Mutating a nanobody against a bacterial CheX-like protein

The target was a bacterial chemotaxis phosphatase CheX-like domain-containing protein, possibly a single domain of it.

Target sequence: MALEWEQTLKDVISEVLETMFFAMVEFGESGGRELPFEYESEIHLLNHKGRICISLRVSEEFARMITANFLGVEENQVDDDDLKDSLKELANMVGGGYHALKNDAEWRLGIPGVWRIGPEYMSMNQCVPPLDFAFFGEPAGSAVLNYVPGRVEDREIIPN

Starting nanobody, numbered sequentially along the chain: EVQLVESGGGVVQPGGSLRLSCAASGSISDNNTAAWYRQAPGKQRELVALIAPDGTTNSADSVKGRFTISRVNAKDTVYLQMNSLRPEDTALYYCYMFEIRALDIEDYWGQGTLVTVSS

Structure prediction before any mutation:
Amino acid sequence: MALEWEQTLKDVISEVLETMFFAMVEFGESGGRELPFEYESEIHLLNHKGRICISLRVSEEFARMITANFLGVEENQVDDDDLKDSLKELANMVGGGYHALKNDAEWRLGIPGVWRIGPEYMSMNQCVPPLDFAFFGEPAGSAVLNYVPGRVEDREIIPN
Amino acid sequence: EVQLVESGGGVVQPGGSLRLSCAASGSISDNNTAAWYRQAPGKQRELVALIAPDGTTNSADSVKGRFTISRVNAKDTVYLQMNSLRPEDTALYYCYMFEIRALDIEDYWGQGTLVTVSS
Repeated sequence: MALEWEQTLKDVISEVLETMFFAMVEFGESGGRELPFEYESEIHLLNHKGRICISLRVSEEFARMITANFLGVEENQVDDDDLKDSLKELANMVGGGYHALKNDAEWRLGIPGVWRIGPEYMSMNQCVPPLDFAFFGEPAGSAVLNYVPGRVEDREIIPN
Repeated sequence: EVQLVESGGGVVQPGGSLRLSCAASGSISDNNTAAWYRQAPGKQRELVALIAPDGTTNSADSVKGRFTISRVNAKDTVYLQMNSLRPEDTALYYCYMFEIRALDIEDYWGQGTLVTVSS
């Protein structure tokens, strides 16, 4: 049984990857959950009570391919800065797509982040079951949507 | 209305153990995620551990291997087993439960239970 937020996130990710990165992916159970992902990008939707965190983990191979597609270059022309910039744009577009479906002025889209991760990396965002996806049968990445209550920095909260 | 009630806090020596309990009263969805947060004096509240509806768990790096979150089948009661306690684990511990809907968040906080680790 798919939860409503799962299908919403799957639809947004699929649309962004297909239209902007020219990659069709399939969501499903992962036999390759242990396949190392080398990059994580993250985008937040924020309001006064907390934030929705959308995290995307991808293999370097998939990241390089979609970056090449996005920039219109060959994969061997993609450097690490290109890769990170492309993954930030992916996170931004996914967050923007999800945000648009909320159609609620209280939520604001944050600034995306990206970083390399090692095989030992564990994010607290994995406290919700991930949505694994594949590209032509090969594991490509994983998405997580989570909620973090409270503001990131209490010192920025204006009293009243 | 759902209320979360924590228990099990207290004073313990370094190296000791405590088990925190959180009981939900009222009707709560089987699809909630449960968590423990803590707040030490002068610090921001931080996530300690979570348990998803399917039983998947995760813990902060600072407590990995020492703290274990669990829940019973009824999903009304969540536990935090705290072993090898250190003075820096001293904090007010809060139970938190939430459910993410596509466009909505339903959540509840407990009032907290104090844990003091001192020699």

All structures and effects on binding described here were predicted by computer, and none was measured at the bench.

Round 1 mutated the binder's Ile100 to His and Ala102 to Gly, both in CDR3, and the modelled interaction got much stronger. Ile100 had lain against the target's Trp5 and strand residues Leu145, Asn146 and Tyr147, whereas His100 kept only Trp5. Ala102 had touched the target's Glu4 and made a backbone hydrogen bond to its Tyr98, while Gly102 only grazed Glu4 and Trp5. The pose shifted, bringing the binder's Leu103 onto Glu4 and Trp5 and its Thr56 onto Cys127. Since both mutated positions lost contacts, the benefit may have come from this reseating. The variant became the current lead.

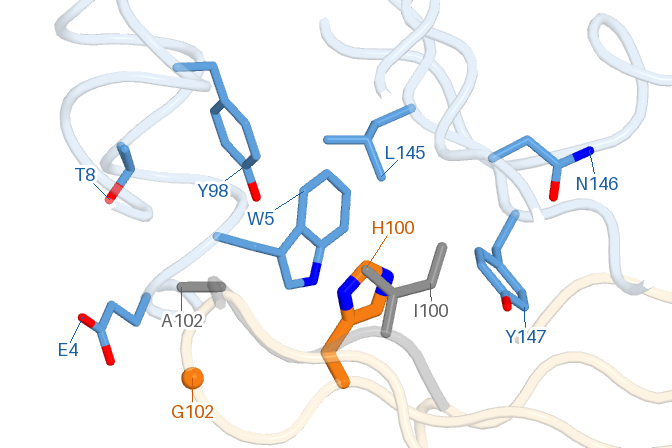
Ile100 to His and Ala102 to Gly near the target's Glu4, Trp5 and Tyr147, with old side chains gray, new ones orange and target residues blue. Here and below, any dashes link polar atoms that lie close in one sampled model; the description keeps to bonds found in a majority of the models.

In round 2, Tyr96 to Ile and His100 to Met, both in CDR3, ranked far lower than the current lead. The shorter Ile96 hardly reached the target's Pro149, on which the tyrosine had rested. Met100 added the target's Ile52 and Leu145 to its Trp5 contact, but the binder moved and lost its hold on Leu3, Pro129 and, through Thr56, Cys127. More local hydrophobic contact apparently did not compensate, and the pair was dropped.

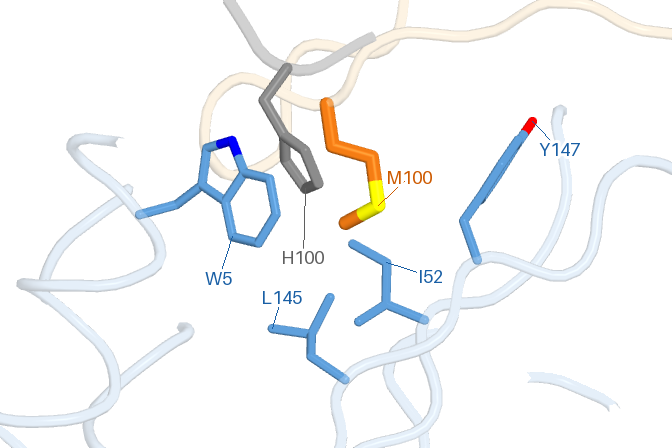
His100 to Met, with the target's Trp5, Ile52, Leu145 and Tyr147.

Round 3 paired Thr33 to Val in CDR1 with Phe98 to Tyr in CDR3 and was predicted to boost binding. Thr33 had had no steady partner, and Val33 only brushed the target's Val128. The binder's Tyr98 kept the ring contact with the target's Tyr147 and added hydrogen bonds to Asn146 and the Tyr147 backbone. The new hydroxyl was the likelier cause, though it was not tested alone. Both mutations entered the current lead.

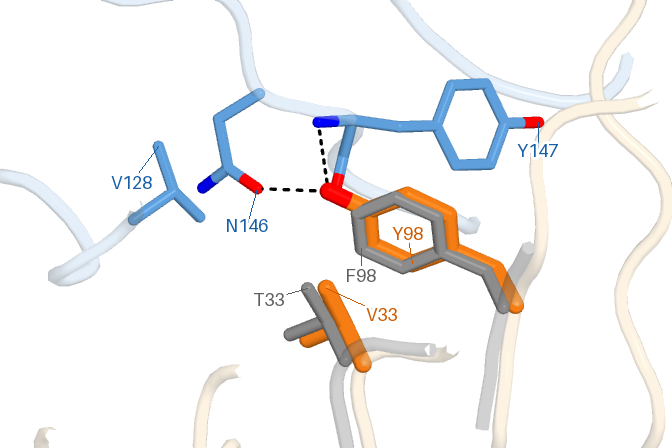
Phe98 to Tyr and Thr33 to Val beside the target's Val128, Asn146 and Tyr147.

Round 4 reverted the binder's Tyr98 to Phe and His100 to Ile, which was far inferior by the score. Phe98 touched the target's Cys127 and Tyr147 but lacked the hydrogen bonds, and Ile100 left Trp5 for Leu145 and Tyr147. In the shifted pose, the binder's Leu103 came away from Glu4, Trp5 and Thr8. This suggested that CDR3 did better seated against that helix, and the current lead was kept.

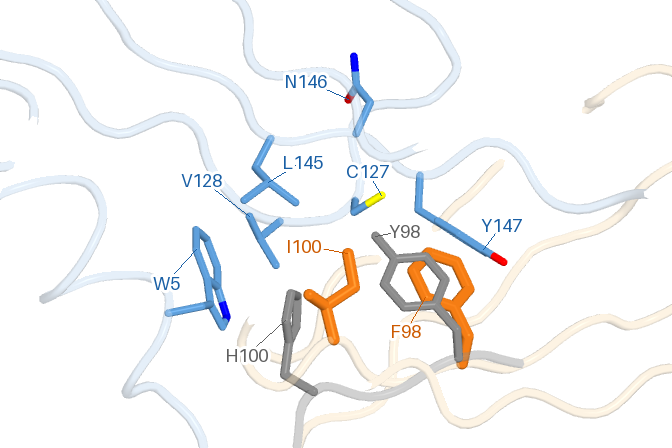
His100 to Ile and Tyr98 to Phe, with the target's Trp5, Cys127, Leu145, Asn146 and Tyr147.

With Leu50 to Val in CDR2 and His100 to Asn in CDR3, round 5 was predicted to diminish binding sharply. Leu50 had been resting on the target's Gln126 and His100 on Trp5. Smaller side chains may have fallen short of both, but the variant could not be placed reliably, so its contacts offered no explanation. It was set aside.

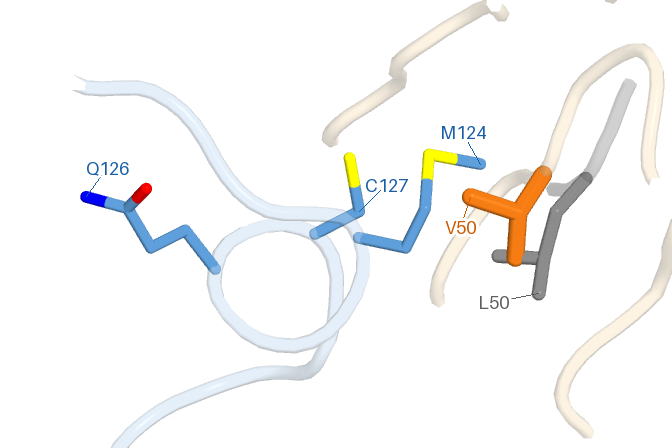
Leu50 to Val near the target's Met124, Gln126 and Cys127.

Round 6 changed the binder's Leu103 to Asn and Asp104 to Glu in CDR3, and the modelled interaction became much weaker. Leu103 had nestled among the target's helical Glu4, Trp5, Thr8, Tyr98, Leu101 and Lys102. Asn103 kept the backbone hydrogen bond to Lys102 and added bonds to Glu4 and Thr8, but retained packing only with Glu4. Glu104, like the aspartate, formed a salt bridge with Lys102 while lying near the target's like-charged Asp104. The loss therefore probably came from trading a well-fitted hydrophobic side chain for a polar one. Neither mutation was kept.

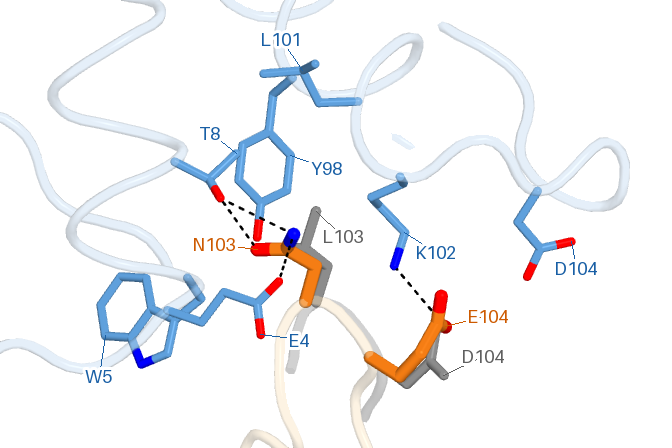
Leu103 to Asn and Asp104 to Glu among the target's Glu4, Trp5, Thr8, Lys102 and Asp104.

The CDR3 mutations of round 7, Tyr98 to Asn and Gly102 to Arg, ranked far lower. They removed the ring that had lain on the target's Tyr147 and put a long, charged side chain beside Glu4 and Trp5. No trustworthy pose emerged to show which mattered, and the current lead stood.

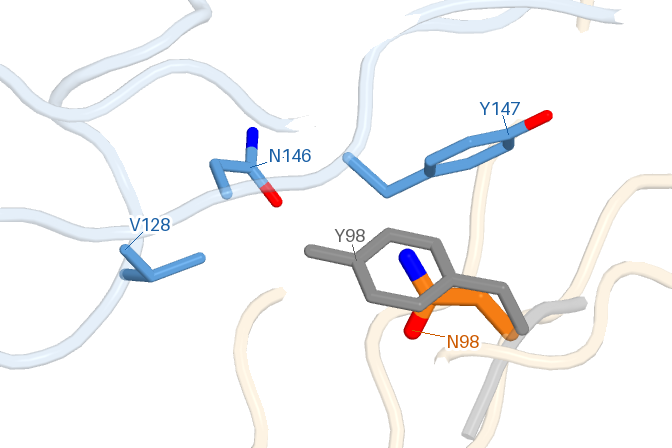
Tyr98 to Asn, with the target's Val128, Asn146 and Tyr147.

Round 8 mutated Thr56 to Asn and Thr57 to Ala in CDR2, and the modelled interaction got stronger. Thr56 had simply leaned on the target's Cys127, whereas Asn56 hydrogen-bonded to its backbone. Position 57 only skimmed Cys127 before and after. The binder's Asn58 lost a hydrogen bond to the Ser123 backbone, so the new amide bond may have been the more useful one. This variant became the current lead.

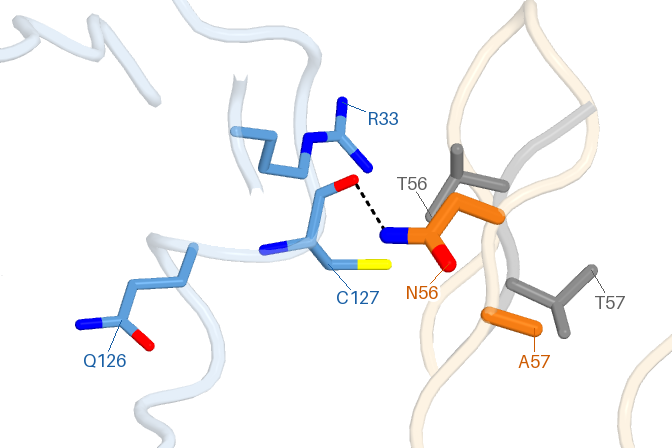
Thr56 to Asn and Thr57 to Ala near the target's Arg33, Gln126 and Cys127.

In round 9, His100 to Arg and Leu103 to Arg in CDR3 were predicted to diminish binding greatly. Both original residues had touched the target's Trp5, and Leu103 had also lain against Lys102. Bulky positive groups plausibly suited this patch poorly, although the placement was too uncertain to tell. The variant was discarded.

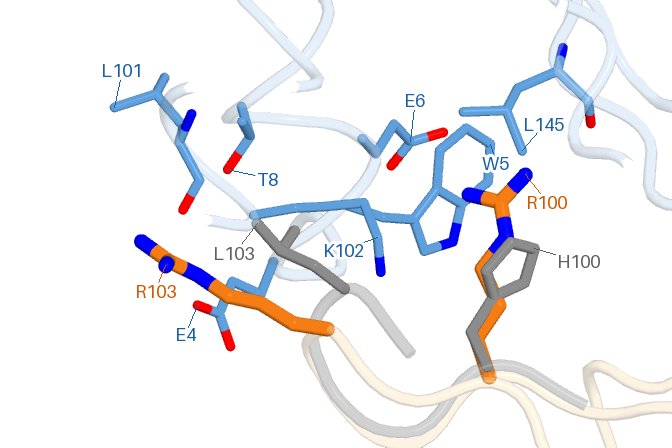
Leu103 to Arg and His100 to Arg, laid onto the earlier design's pose, with the target's Glu4, Trp5, Thr8 and Lys102.

Round 10, the binder's Tyr98 to Leu and Asp104 to Ser, proved far inferior by the score. Leu98 still touched the target's Tyr147 but made neither of the tyrosine's hydrogen bonds. Ser104 gave up the salt bridge and scarcely met Lys102. Either polar loss could have been responsible, and easing the repulsion from the target's Asp104 evidently did not offset them. The current lead was unchanged.

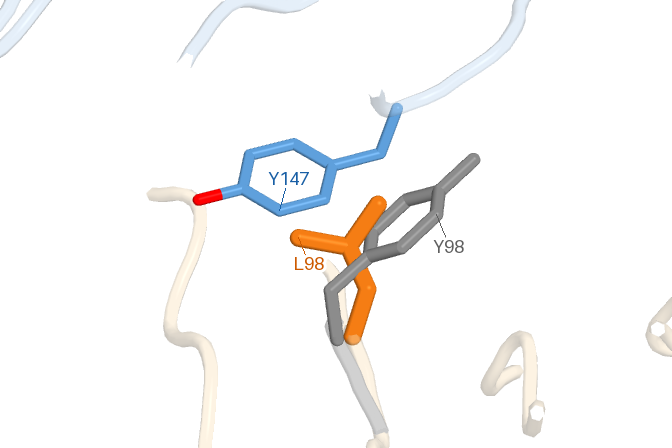
Tyr98 to Leu beside the target's Tyr147, with the old binder laid onto the new pose.

Asn56 to Ser in CDR2 and Asp107 to Ala in CDR3 made the modelled interaction much weaker in round 11. Ser56, perhaps too short, lost the hydrogen bond to the target's Cys127 backbone, and the binder's Asn58 slipped off Met124. Position 107 was only marginally in touch with the target either way, which pointed toward position 56. New contacts with the target's Val152 and Pro129 did not rescue the pair, and it was dropped.

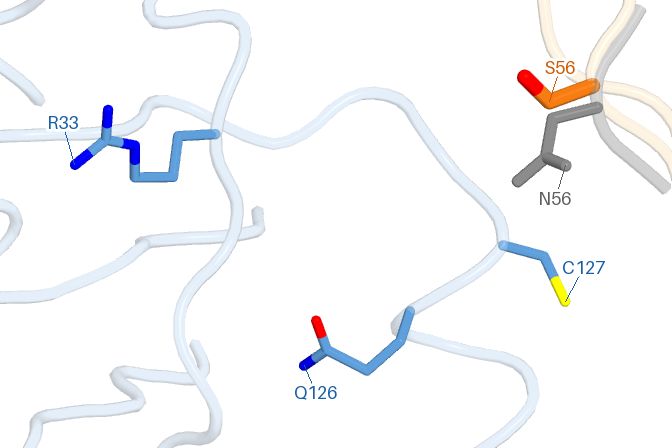
Asn56 to Ser, with the target's Arg33, Gln126 and Cys127.

Round 12 combined Asn56 to Tyr with Leu103 to Arg and ranked far lower. It replaced both the amide bonded to the target's Cys127 and the leucine seated against Trp5. As with the earlier Arg103 variant, there was no dependable pose to interpret, and the current lead stayed.

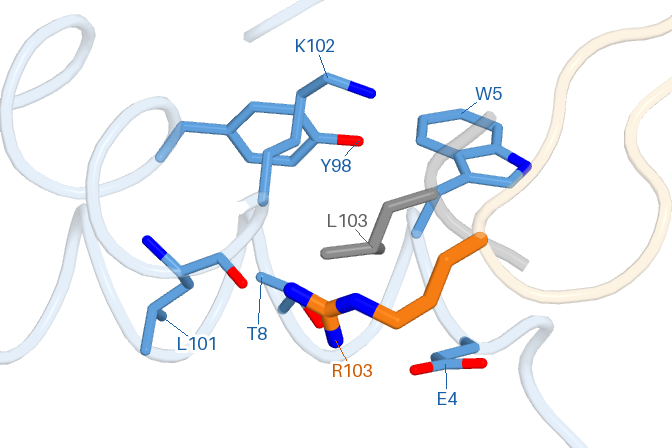
Leu103 to Arg, laid onto the earlier design's pose, among the target's Glu4, Trp5, Thr8 and Lys102.

For round 13, Leu50 to Phe in CDR2 and Gly102 to Asn in CDR3 were predicted to diminish binding. Phe50 reached the target's Met124 as well as Cys127, and Asn102 settled on Glu4, which glycine had only grazed. Both gained contact, so the contacts did not explain the decline. Neither was carried forward.

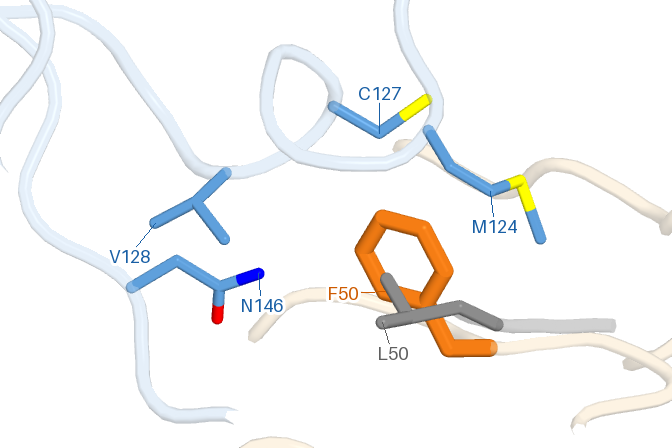
Leu50 to Phe near the target's Met124, Cys127, Val128 and Asn146.

Round 14 introduced Ala52 to Pro in CDR2 and Ile105 to Gly in CDR3, and the result was far inferior by the score. Ala52 had sat on the target's Cys127, and Ile105 against Ile52 and Tyr147. Proline may have distorted its loop and glycine removed a hydrophobic anchor, but without a credible pose both remained guesses. The pair was rejected.

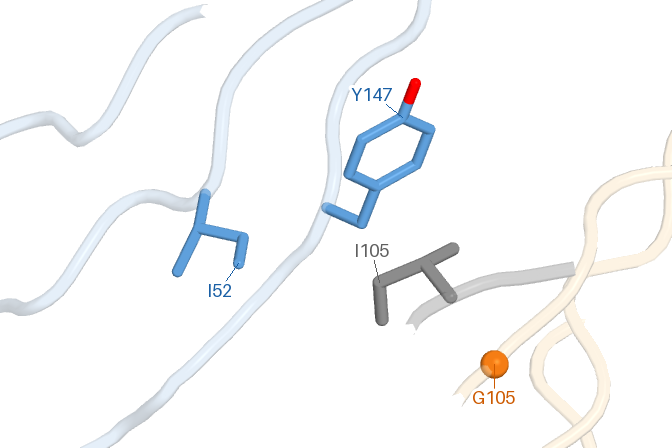
Ile105 to Gly, laid onto the earlier design's pose, with the target's Ile52 and Tyr147.

In round 15, Tyr96 to Ala and Gly102 to Arg left the modelled interaction much weaker. Ala96 lost the target's Pro149. Arg102 gained a salt bridge to Glu4 and a hydrogen bond to the Leu101 backbone, but the pose shifted, breaking the hydrogen bonds of the binder's Asn56 and Tyr98. The new charge pairing seemed a poor exchange for these, and the current lead was retained.

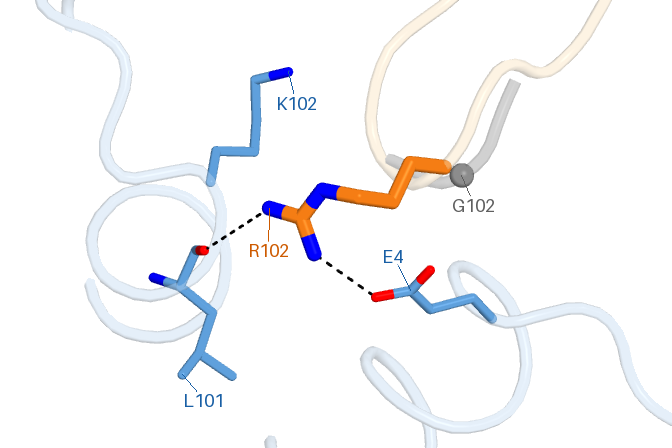
Gly102 to Arg beside the target's Glu4, Leu101 and Lys102.

Round 16 changed Asn56 to His and Ala57 to Leu in CDR2 and ranked lower. His56 lost the hydrogen bond to the target's Cys127 backbone, Leu57 found no steady partner, and the binder's Tyr98 lost its bond to Asn146. This again suggested that asparagine suited position 56, and neither mutation was kept.

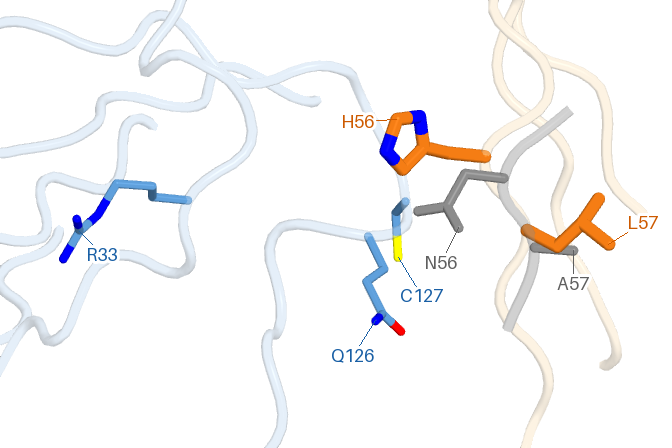
Asn56 to His and Ala57 to Leu near the target's Arg33, Gln126 and Cys127.

The best design was the one from round 8, carrying Val33, Asn56, Ala57, Tyr98, His100 and Gly102. It ranked far higher than the starting nanobody, and its interface was predicted with confidence.

Final sequence: EVQLVESGGGVVQPGGSLRLSCAASGSISDNNVAAWYRQAPGKQRELVALIAPDGNANSADSVKGRFTISRVNAKDTVYLQMNSLRPEDTALYYCYMYEHRGLDIEDYWGQGTLVTVSS

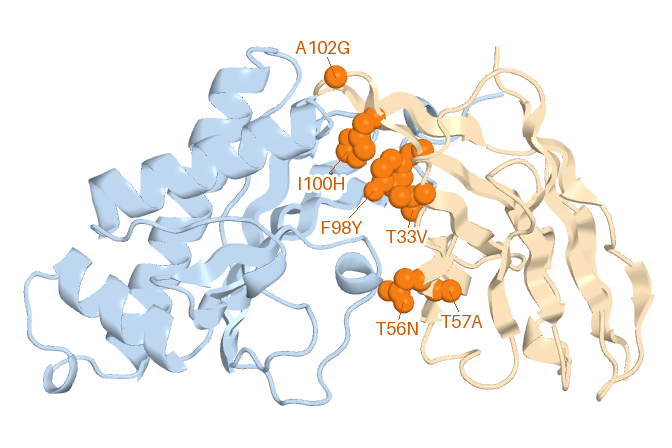
The whole final complex, with the target pale blue, the binder pale orange and side chains that differ from the start as orange spheres.

The predictions favored a binder whose CDR3 spanned the target's Trp5 helix and Tyr147 strand. At the helix, they preferred His100 against Trp5, a small Gly102 and a hydrophobic Leu103, with an acidic residue at 104 paired to the target's Lys102. Along the strand, they favored the binder's Tyr98 for both its ring and its hydrogen bonds, Ile105 against Ile52 and Tyr147, and an aromatic Tyr96 on Pro149, which the framework's Tyr37 and Trp109 also touched. In CDR2, they favored Leu50 and Ala52 against the target's Cys127, with the Asn56 amide bonded to its backbone.

The predictions disfavored variants with arginine at binder positions 100, 102 or 103, a polar residue at 103, a smaller side chain at 96 or 105, or any tested replacement for Tyr98 or Asn56. Extra contacts did not help when they came with a pose that gave up these anchors. Because mutations always came in pairs, each single-position preference remained an inference.